Designing a nanobody against a Methanimicrococcus DUF4325 protein

Target, a DUF4325 domain-containing protein from unclassified Methanimicrococcus: MIIQAKNYISTGFGSNDAKTISNLIDDLLRKEESVTIDFSGIDFYCTYFFNRGFTFRLDTMSQEEYDSKIKIIGLNKTGTAAYNLSYDNSVDYFKIPFEMRKARNEEIAELVEELIN

Starting nanobody, numbered sequentially along its chain: QVQLVETGGGLVQAGGSLRLSCVASGGTVSEYEFGWFRQAPGKERDFVAGITRRSGKTYYQDSVKGRFTISRDNAKNTVYLQMNSLKPEDTAVYYCKATDLGVSDYFNSYNVWGRGTLVTVSS

In silico complex, binder last:
């Protein structure tokens, strides 16, 4: 099943757009074996959008399962680069033990508190 | 940008020891989170050991816990993996990874990889 992202979101950039596309994918995968998202007509992207909308799923899905169920077409050059970086980083990130990932997040939070204060 | 070179790989008998070194240049090891990963023939690259940037807490894959030790030497700008009680299953190319975390979540970090060093453990 192919969906036009431009019918649901304005950019591949913001957190609201990422949540919208993520929820749509989840709804479709309950009914379909796979989903294809066509990004034609969307020009602006960041890695964060793909992290939150797509590649976080690599925490619980193998690369083979993810690639078979979720397909993306119609990205421009910057969208392709952002998606590939999101995918590669997520593959490596979810191989780190959960307790180390938790410790990383705590260190980031402490640093942010120090900068604010 | 930081660059990483691994050394210390080689052929060793089961039960033996090796120490891998990850020498950093163009950056300071205390500014990064580090990990050792390994890739056996025909397998995916898997986590072995990690050390956090600020606190220096260490984490290990279950199969190496108690046998391997990750450490950091700021004066030599080097991260080590001490490997003891080596088994044939430990045979792999070992990669050092530095992660620049910034002030954002894990998705906004970026990774630098070394070229790898081969460890072969004979029975």
């Amino acid at each position: 099943m192919i969906i036009q992202a431009k019918n649901y979101i304005s950019t591949g950039f913001g957190s609201n757009d990422a949540k919208t596309i993520s929820n749509l994918i989840d709804d479709l995968l309950r009914k379909e074996e796979s989903v294809t998202i066509d990004f034609s007509g969307i020009d602006f992207y960041c890695t964060y959008f793909f992290n939150r909308g797509f590649t976080f799923r690599l925490d619980t899905m193998s690369q083979e399962e993810y690639d078979s169920k979720i397909k993306i077409i119609g990205l421009n050059k910057t969208g392709t680069a952002a998606y590939n970086l999101s995918y590669d980083n997520s593959v490596d990130y979810f191989k780190i033990p959960f307790e180390m990932r938790k410790a990383r997040n705590e260190e980031i939070a402490e640093l942010v508190e120090e900068l604010i204060n | 940008q930081v660059q990483l070179v691994e050394t210390g790989g080689g052929l060793v008998q089961a039960g033996g020891s090796l120490r891998l070194s990850c020498v950093a240049s163009g950056g300071t090891v205390s500014e990064y989170e580090f990990g050792w990963f390994r890739q056996a023939p025909g397998k995916e690259r898997d986590f072995v050991a990690g050390i956090t940037r600020r606190s220096g807490k260490t984490y290990y894959q279950d199969s190496v816990k108690g046998r391997f030790t990750i450490s950091r030497d700021n004066a030599k700008n080097t991260v080590y993996l001490q490997m003891n009680s080596l088994k044939p299953e430990d045979t792999a190319v070992y990669y050092c990874k530095a992660t620049d975390l910034g002030v954002s979540d894990y998705f906004n970090s970026y990774n630098v990889w070394g070229r790898g060093t081969l460890v072969t453990v004979s029975s």

All structures and binding effects here come from computation, not from experiment.

Problem 1. How does the starting binder respond to p.Tyr59Pro + p.Leu101Val + p.Asn111Ser, the first in CDR2 and the others in CDR3? Solution. The mutant ranks far worse. Binder Tyr59 originally lies against target Glu99 and Met100, binder Leu101 meets target Arg104, and binder Asn111 only grazes the target. The mutant has no reliable pose, so the responsible mutation cannot be identified. The start remains the running best.

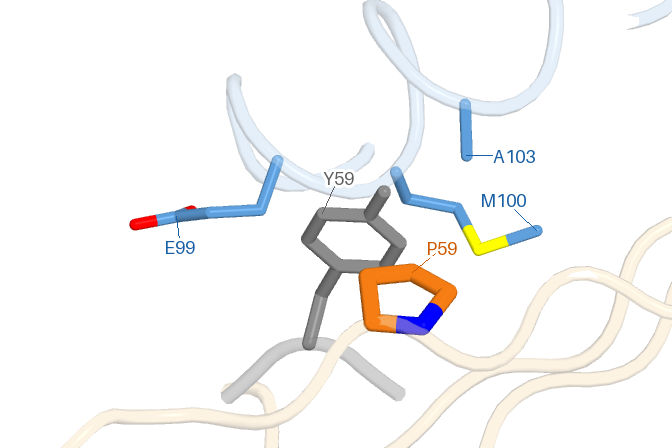
Binder p.Tyr59Pro near target Glu99, Met100 and Ala103, with the old side chain gray, the new one orange and target residues blue. The close-ups each come from a single predicted structure, whose polar contacts are dashed; the text follows the consensus of the predictions, so the two can differ.

Problem 2. What does p.Val103Leu + p.Tyr106Pro + p.Phe107Ile do in CDR3? Solution. It brings a predicted gain and becomes the running best. Binder Leu103 keeps target Leu111 but leaves Leu115. Binder Pro106 retains target Tyr93, trades Phe94 for Asn105 and Ile108, and adds a backbone hydrogen bond to Arg104. Binder Ile107 gives up target Arg52, Phe56 and a backbone bond to Asn51, while reaching Asn89, Ser90 and Tyr93. Smaller residues may seat the loop better, but the mutations share the credit.

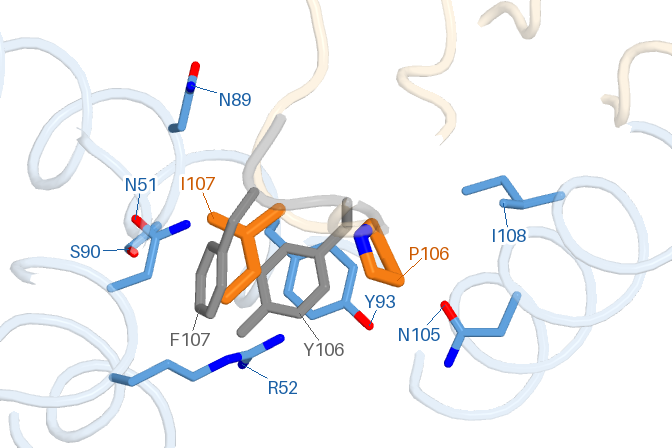
Binder p.Tyr106Pro + p.Phe107Ile among target Asn51, Asn89, Ser90, Tyr93, Asn105 and Ile108.

Problem 3. What follows from the CDR3 reversion p.Pro106Tyr alone? Solution. Computed binding goes down, so proline stays. The tyrosine keeps target Tyr93 but loses Asn105, Ile108 and the backbone bond to Arg104. Neighboring binder Asp105 also loses its hydrogen bond to target Asn51. Proline's compact, rigid ring probably suits the loop's shape here.

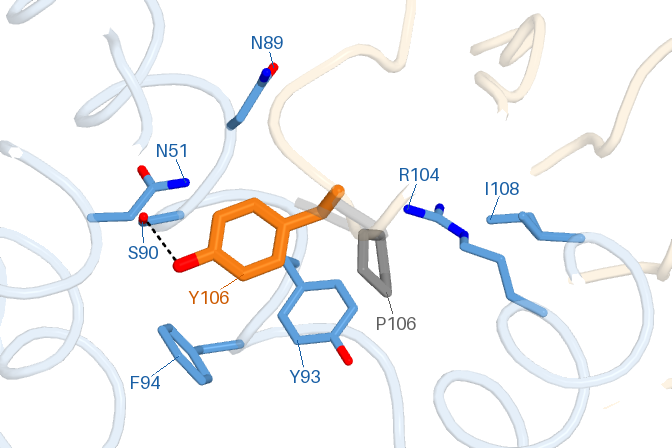
Binder p.Pro106Tyr near target Tyr93, Phe94, Arg104 and Ile108.

Problem 4. How does CDR3 fare with p.Leu103Ala + p.Pro106Tyr + p.Ile107Gly? Solution. This mutant ranks worse and is set aside. Binder Ala103 no longer reaches target Leu111, and binder Gly107 replaces isoleucine's packing with a backbone bond to target Asn89. Binder Tyr106 takes over much of the vacated surface, touching target Asn51, Ser90, Tyr93 and Phe94. Even with new hydrogen bonds, it apparently cannot replace the lost nonpolar contacts.

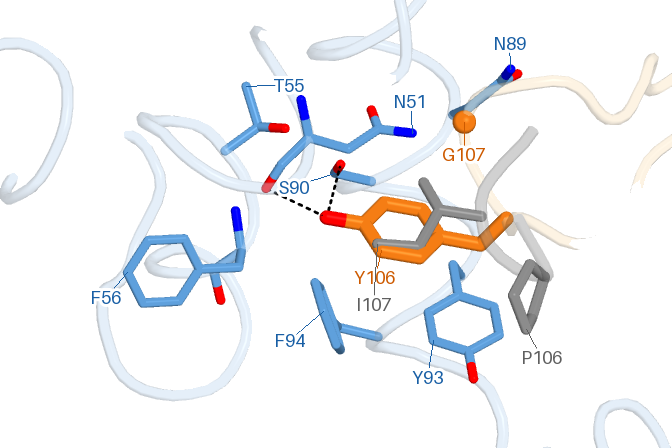
Binder p.Pro106Tyr + p.Ile107Gly beside target Asn51, Phe56, Asn89, Ser90, Tyr93 and Phe94.

Problem 5. What is the effect of p.Tyr59Asn in CDR2? Solution. The predicted loss is large, and tyrosine is kept. No dependable pose emerges. Small, polar asparagine presumably cannot cover target Glu99 and Met100 as the broad aromatic ring does.

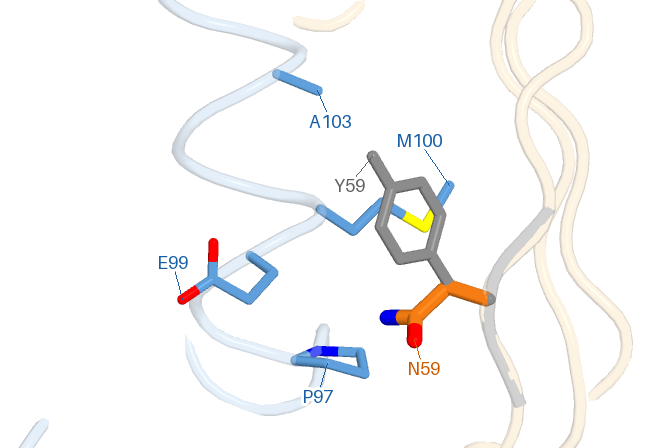
Binder p.Tyr59Asn, laid onto the earlier design's pose, near target Pro97, Glu99, Met100 and Ala103.

Problem 6. Where does p.Glu33Gln + p.Tyr59Phe + p.Leu103Phe, one mutation per CDR, rank? Solution. It falls far below the running best. Binder Gln33 still touches target Met100 but, being neutral, loses the salt bridge to Arg104. Binder Phe59 keeps tyrosine's contacts and adds target Ala103, while binder Phe103 meets target Ile108 and Leu111. Binder Pro106 also loses its bond to target Arg104. Weaker engagement of that arginine is a plausible cause, though no mutation is isolated.

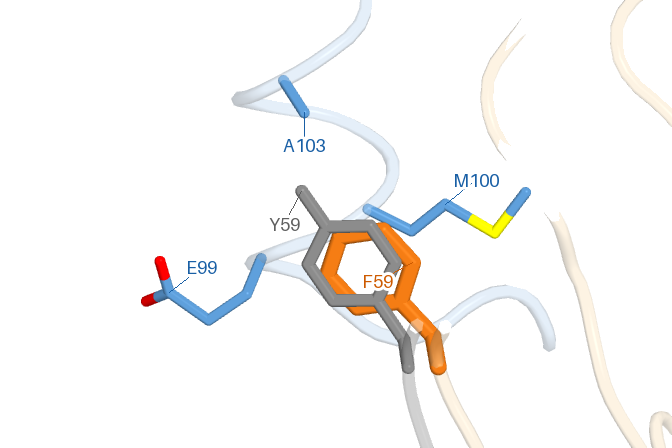
Binder p.Tyr59Phe beside target Glu99, Met100 and Ala103.

Problem 7. What happens with p.Tyr59Leu in CDR2? Solution. Computed binding drops sharply, and tyrosine again stays. The binder has no trustworthy placement, so hydrophobicity alone seems insufficient against target Glu99 and Met100. Of the replacements here, only phenylalanine gives a defined pose, suggesting that a flat ring matters.

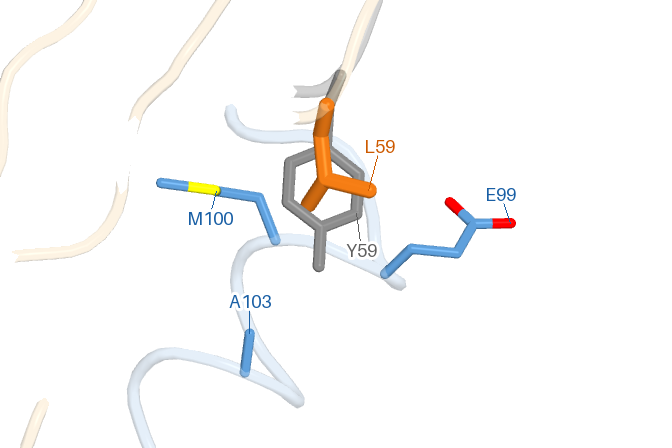
Binder p.Tyr59Leu near target Glu99, Met100 and Ala103.

Problem 8. What comes of p.Arg54Leu + p.Thr99Pro + p.Asp105Arg, spanning CDR2 and CDR3? Solution. The mutant ranks far worse and is discarded. In the running best, binder Arg54 forms salt bridges with target Glu110 and Glu114, binder Asp105 pairs with target Arg52, and binder Thr99 only brushes target Arg104. Removing one matched charge and reversing another could explain the loss, but there is no reliable pose to check.

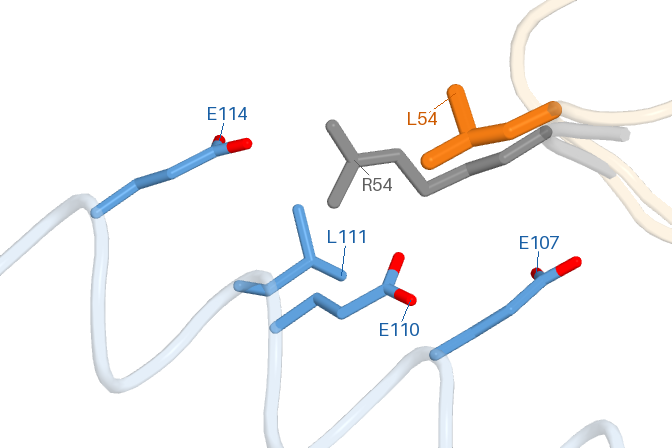
Binder p.Arg54Leu, laid onto the earlier design's pose, near target Glu107, Glu110, Leu111 and Glu114.

Problem 9. How does p.Gly102Ile in CDR3 compare? Solution. It ranks about the same and is not adopted. Glycine and isoleucine both merely skim target Ile108, so the added bulk seems to find little to pack against.

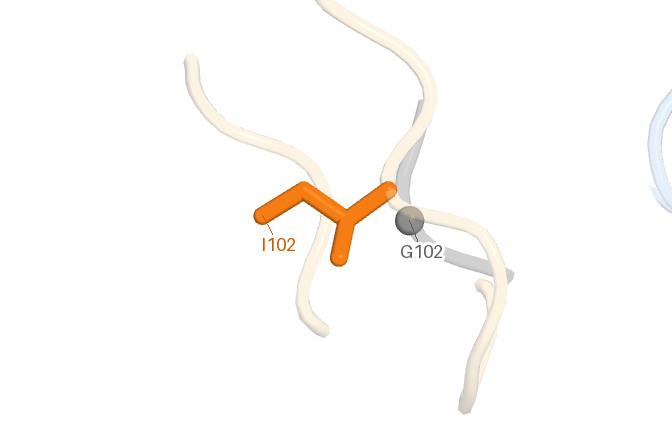
Binder p.Gly102Ile, with no target residue close enough to be drawn.

Problem 10. What does p.Arg54Tyr do in CDR2? Solution. It causes a large predicted loss, so arginine remains. The pose becomes uncertain. Tyrosine is bulky but uncharged and cannot form arginine's salt bridges to target Glu110 and Glu114, which suggests that this acidic stretch of helix needs a positive partner.

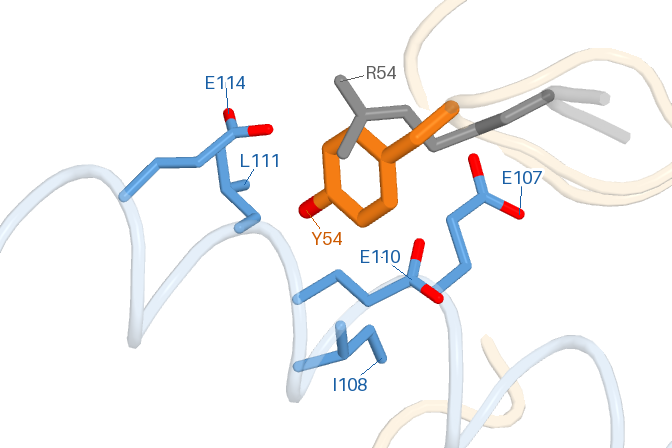
Binder p.Arg54Tyr near target Glu107, Glu110, Leu111 and Glu114.

Problem 11. How does p.Asn108Asp in CDR3 affect the prediction? Solution. Computed binding goes up sharply, making this the running best. The binder's asparagine hydrogen-bonds to target Asn51, whereas aspartate bonds to Thr47, Asn51 and Asn89. With almost the same shape, the carboxylate is a stronger acceptor and appears well placed among these polar groups.

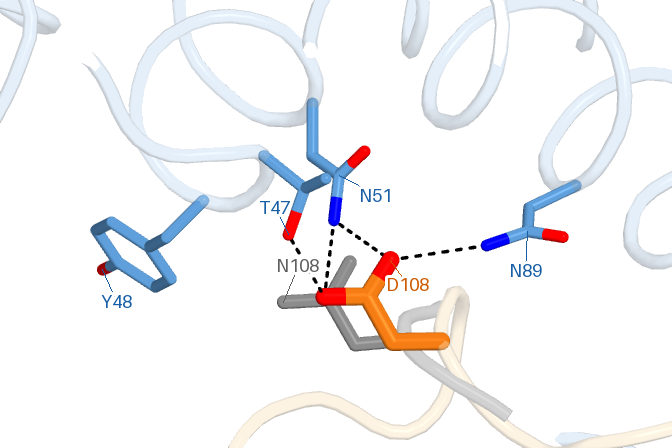
Binder p.Asn108Asp among target Thr47, Tyr48, Asn51 and Asn89.

Problem 12. What is the result of p.Arg53Gln in CDR2? Solution. The ranking is essentially unchanged, and arginine is retained. Its packing and salt bridge with target Glu107 give way to a backbone hydrogen bond to the same residue. Charge seems to matter less here than at binder position 54.

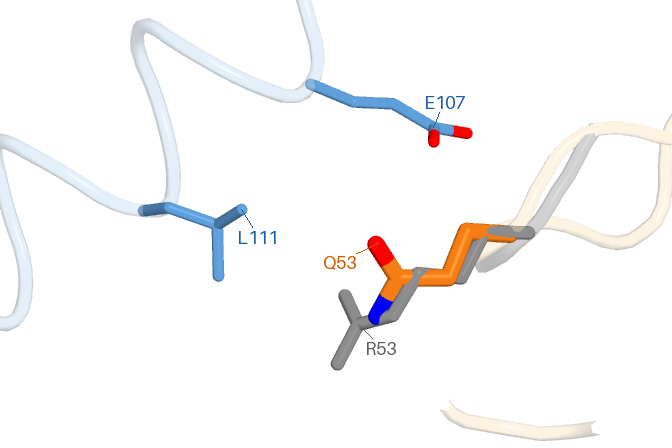
Binder p.Arg53Gln beside target Glu107 and Leu111.

Problem 13. How does p.Gly102Asn in CDR3 fare? Solution. The mutant ranks better and becomes the running best. Asparagine, like glycine, hardly meets target Ile108, so direct contacts do not explain the gain. Nearby, binder Leu103 gains target Ile108 while binder Ile107 loses target Phe94, hinting at a small adjustment of the loop.

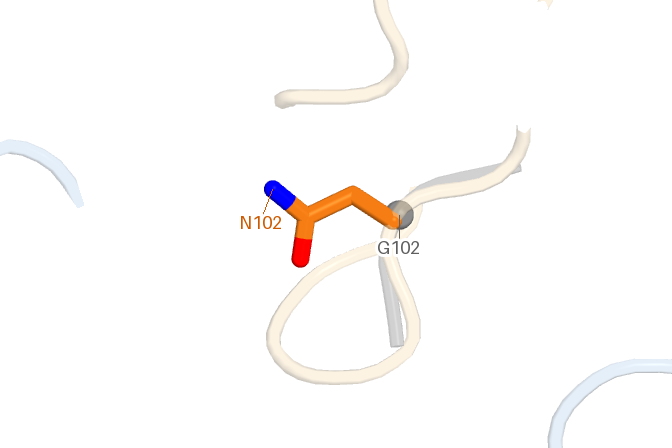
Binder p.Gly102Asn, with no target residue near enough to be shown.

Problem 14. What follows from p.Arg54Glu + p.Leu101Phe + p.Ser109Ile, across CDR2 and CDR3? Solution. Computed binding falls steeply, and none is kept. Binder Glu54 still holds target Glu107 but loses Leu111 and the salt bridges to Glu110 and Glu114. Binder Phe101 keeps target Arg104 and Ile108 but not Glu107. Binder Ile109 exchanges a hydrogen bond to target Arg104 for packing on Asn89. The charge reversal is a likely contributor, although the other mutations may also cost something.

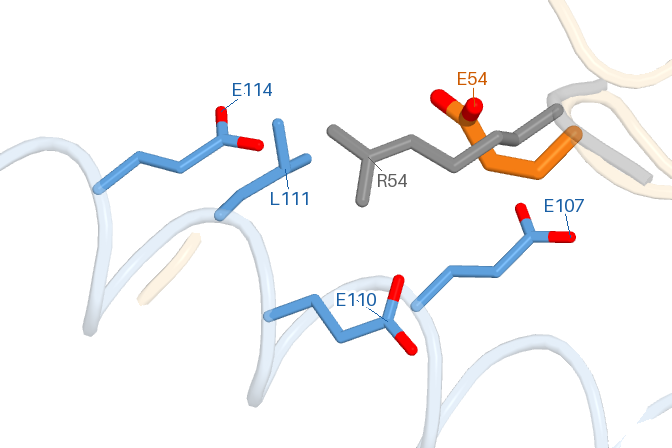
Binder p.Arg54Glu near target Glu107, Glu110, Leu111 and Glu114.

Problem 15. What does p.Thr99Glu do in CDR3? Solution. It gives a predicted loss, so threonine stays. Glutamate turns a marginal contact with target Arg104 into a salt bridge. However, binder Ser109 loses its hydrogen bond to that arginine, and binder Leu101 leaves target Glu107. The new pair may displace more useful interactions.

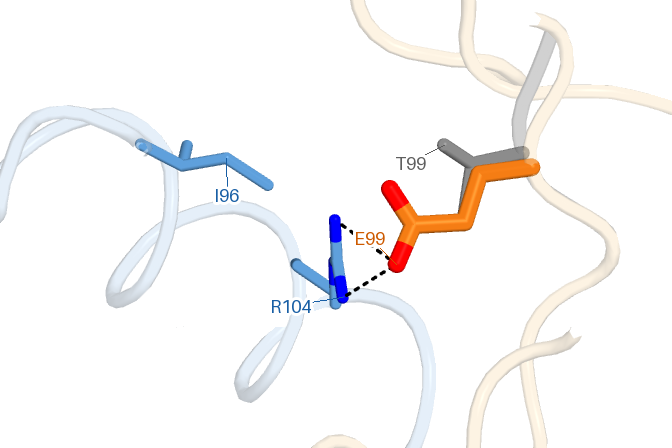
Binder p.Thr99Glu near target Ile96 and Arg104.

Problem 16. How does the CDR3 mutant p.Thr99Lys + p.Pro106Tyr + p.Asp108Glu rank? Solution. It ranks far worse and is dropped. Binder Lys99 puts a positive charge beside target Arg104, and binder Tyr106 loses target Ile108. The longer binder Glu108 forms a salt bridge with target Arg104 but abandons the hydrogen bonds to Thr47 and Asn51. Binder Leu103 also loses its packing. Repulsion and a displaced loop could both contribute.

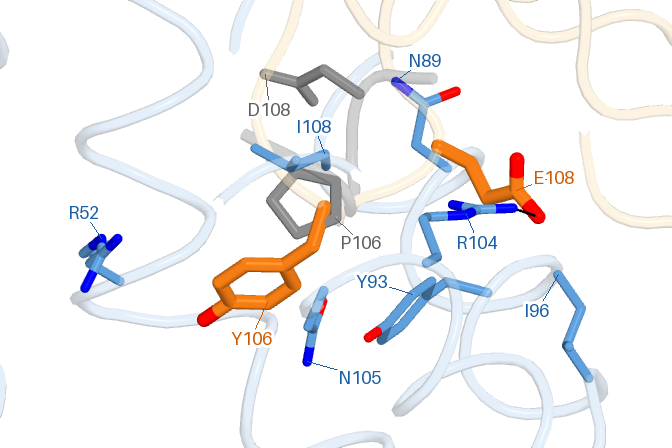
Binder p.Pro106Tyr + p.Asp108Glu near target Asn89, Tyr93, Arg104, Asn105 and Ile108.

Problem 17. What is the effect of p.Ile107Met in CDR3? Solution. A large predicted loss leaves isoleucine in place. Methionine keeps target Asn51 and Tyr93 and reaches Phe94, but loses Asn89 and Ser90. Binder Pro106 also separates from target Tyr93. Compact, branched isoleucine probably fits this surface better than a longer, flexible chain.

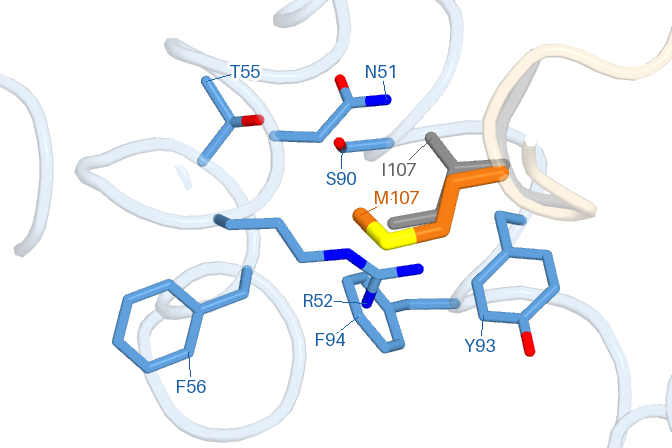
Binder p.Ile107Met among target Asn51, Ser90, Tyr93 and Phe94.

Problem 18. How does p.Arg53Asn in CDR2 compare? Solution. Computed binding holds about level, and the running best is unchanged. The salt bridge to target Glu107 is replaced by a backbone hydrogen bond, and binder Thr52 and Ser55 also bond to that glutamate. These polar contacts may compensate for the missing charge.

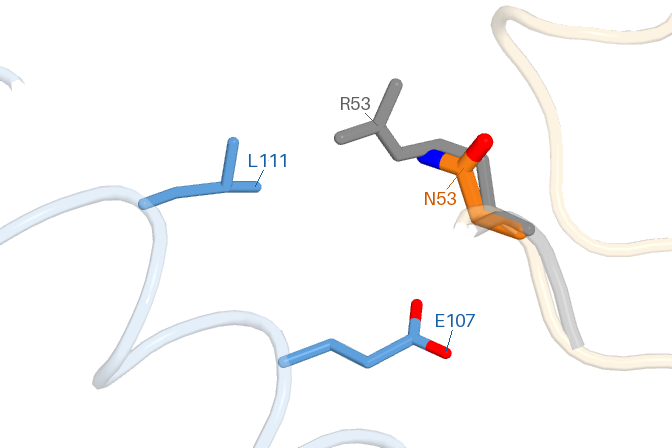
Binder p.Arg53Asn beside target Glu107 and Leu111.

The overall best is mutant 13, carrying p.Gly102Asn + p.Val103Leu + p.Tyr106Pro + p.Phe107Ile + p.Asn108Asp. It ranks far better than the start, and its interface is predicted with confidence.

Final sequence: QVQLVETGGGLVQAGGSLRLSCVASGGTVSEYEFGWFRQAPGKERDFVAGITRRSGKTYYQDSVKGRFTISRDNAKNTVYLQMNSLKPEDTAVYYCKATDLNLSDPIDSYNVWGRGTLVTVSS

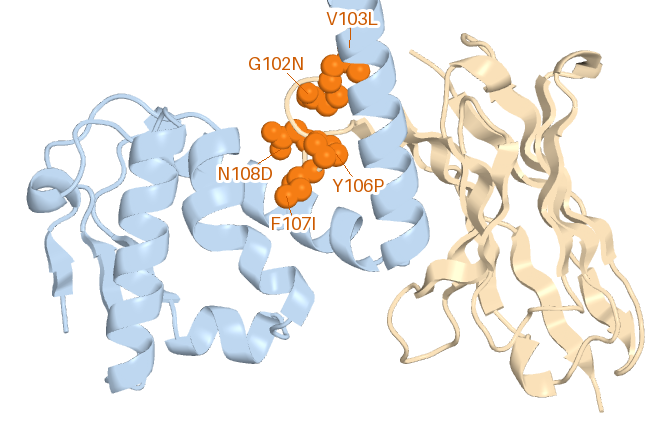
The whole final complex, with the target pale blue, the binder pale orange and side chains that differ from the start as orange spheres.

Against this largely helical site, the predictions favor a compact CDR3. At binder positions 106 and 107, proline and isoleucine fit around target Tyr93, with proline reaching Ile108 and isoleucine reaching Asn89 and Ser90. Binder position 108 favors a short acid, aspartate, bonding to target Thr47, Asn51 and Asn89. Binder Leu101 and Leu103 supply nonpolar cover along the target helix from Arg104 to Leu111, though neither is tested alone. Asparagine helps at binder position 102, apparently indirectly.

In CDR2, the predictions favor arginine at binder position 54, facing target Glu110 and Glu114, and tyrosine at binder position 59, over target Glu99 and Met100. Binder position 53 tolerates neutral amides. Binder Glu33 and Asp105 pair with target Arg104 and Arg52 and seem worth preserving, although each is changed only alongside other mutations.

In the binder, the predictions argue against removing the positive charge at 54, losing the ring at 59, restoring tyrosine at 106, or placing methionine at 107. They also disfavor a long, charged side chain at 99, where even a new salt bridge comes with lower computed binding.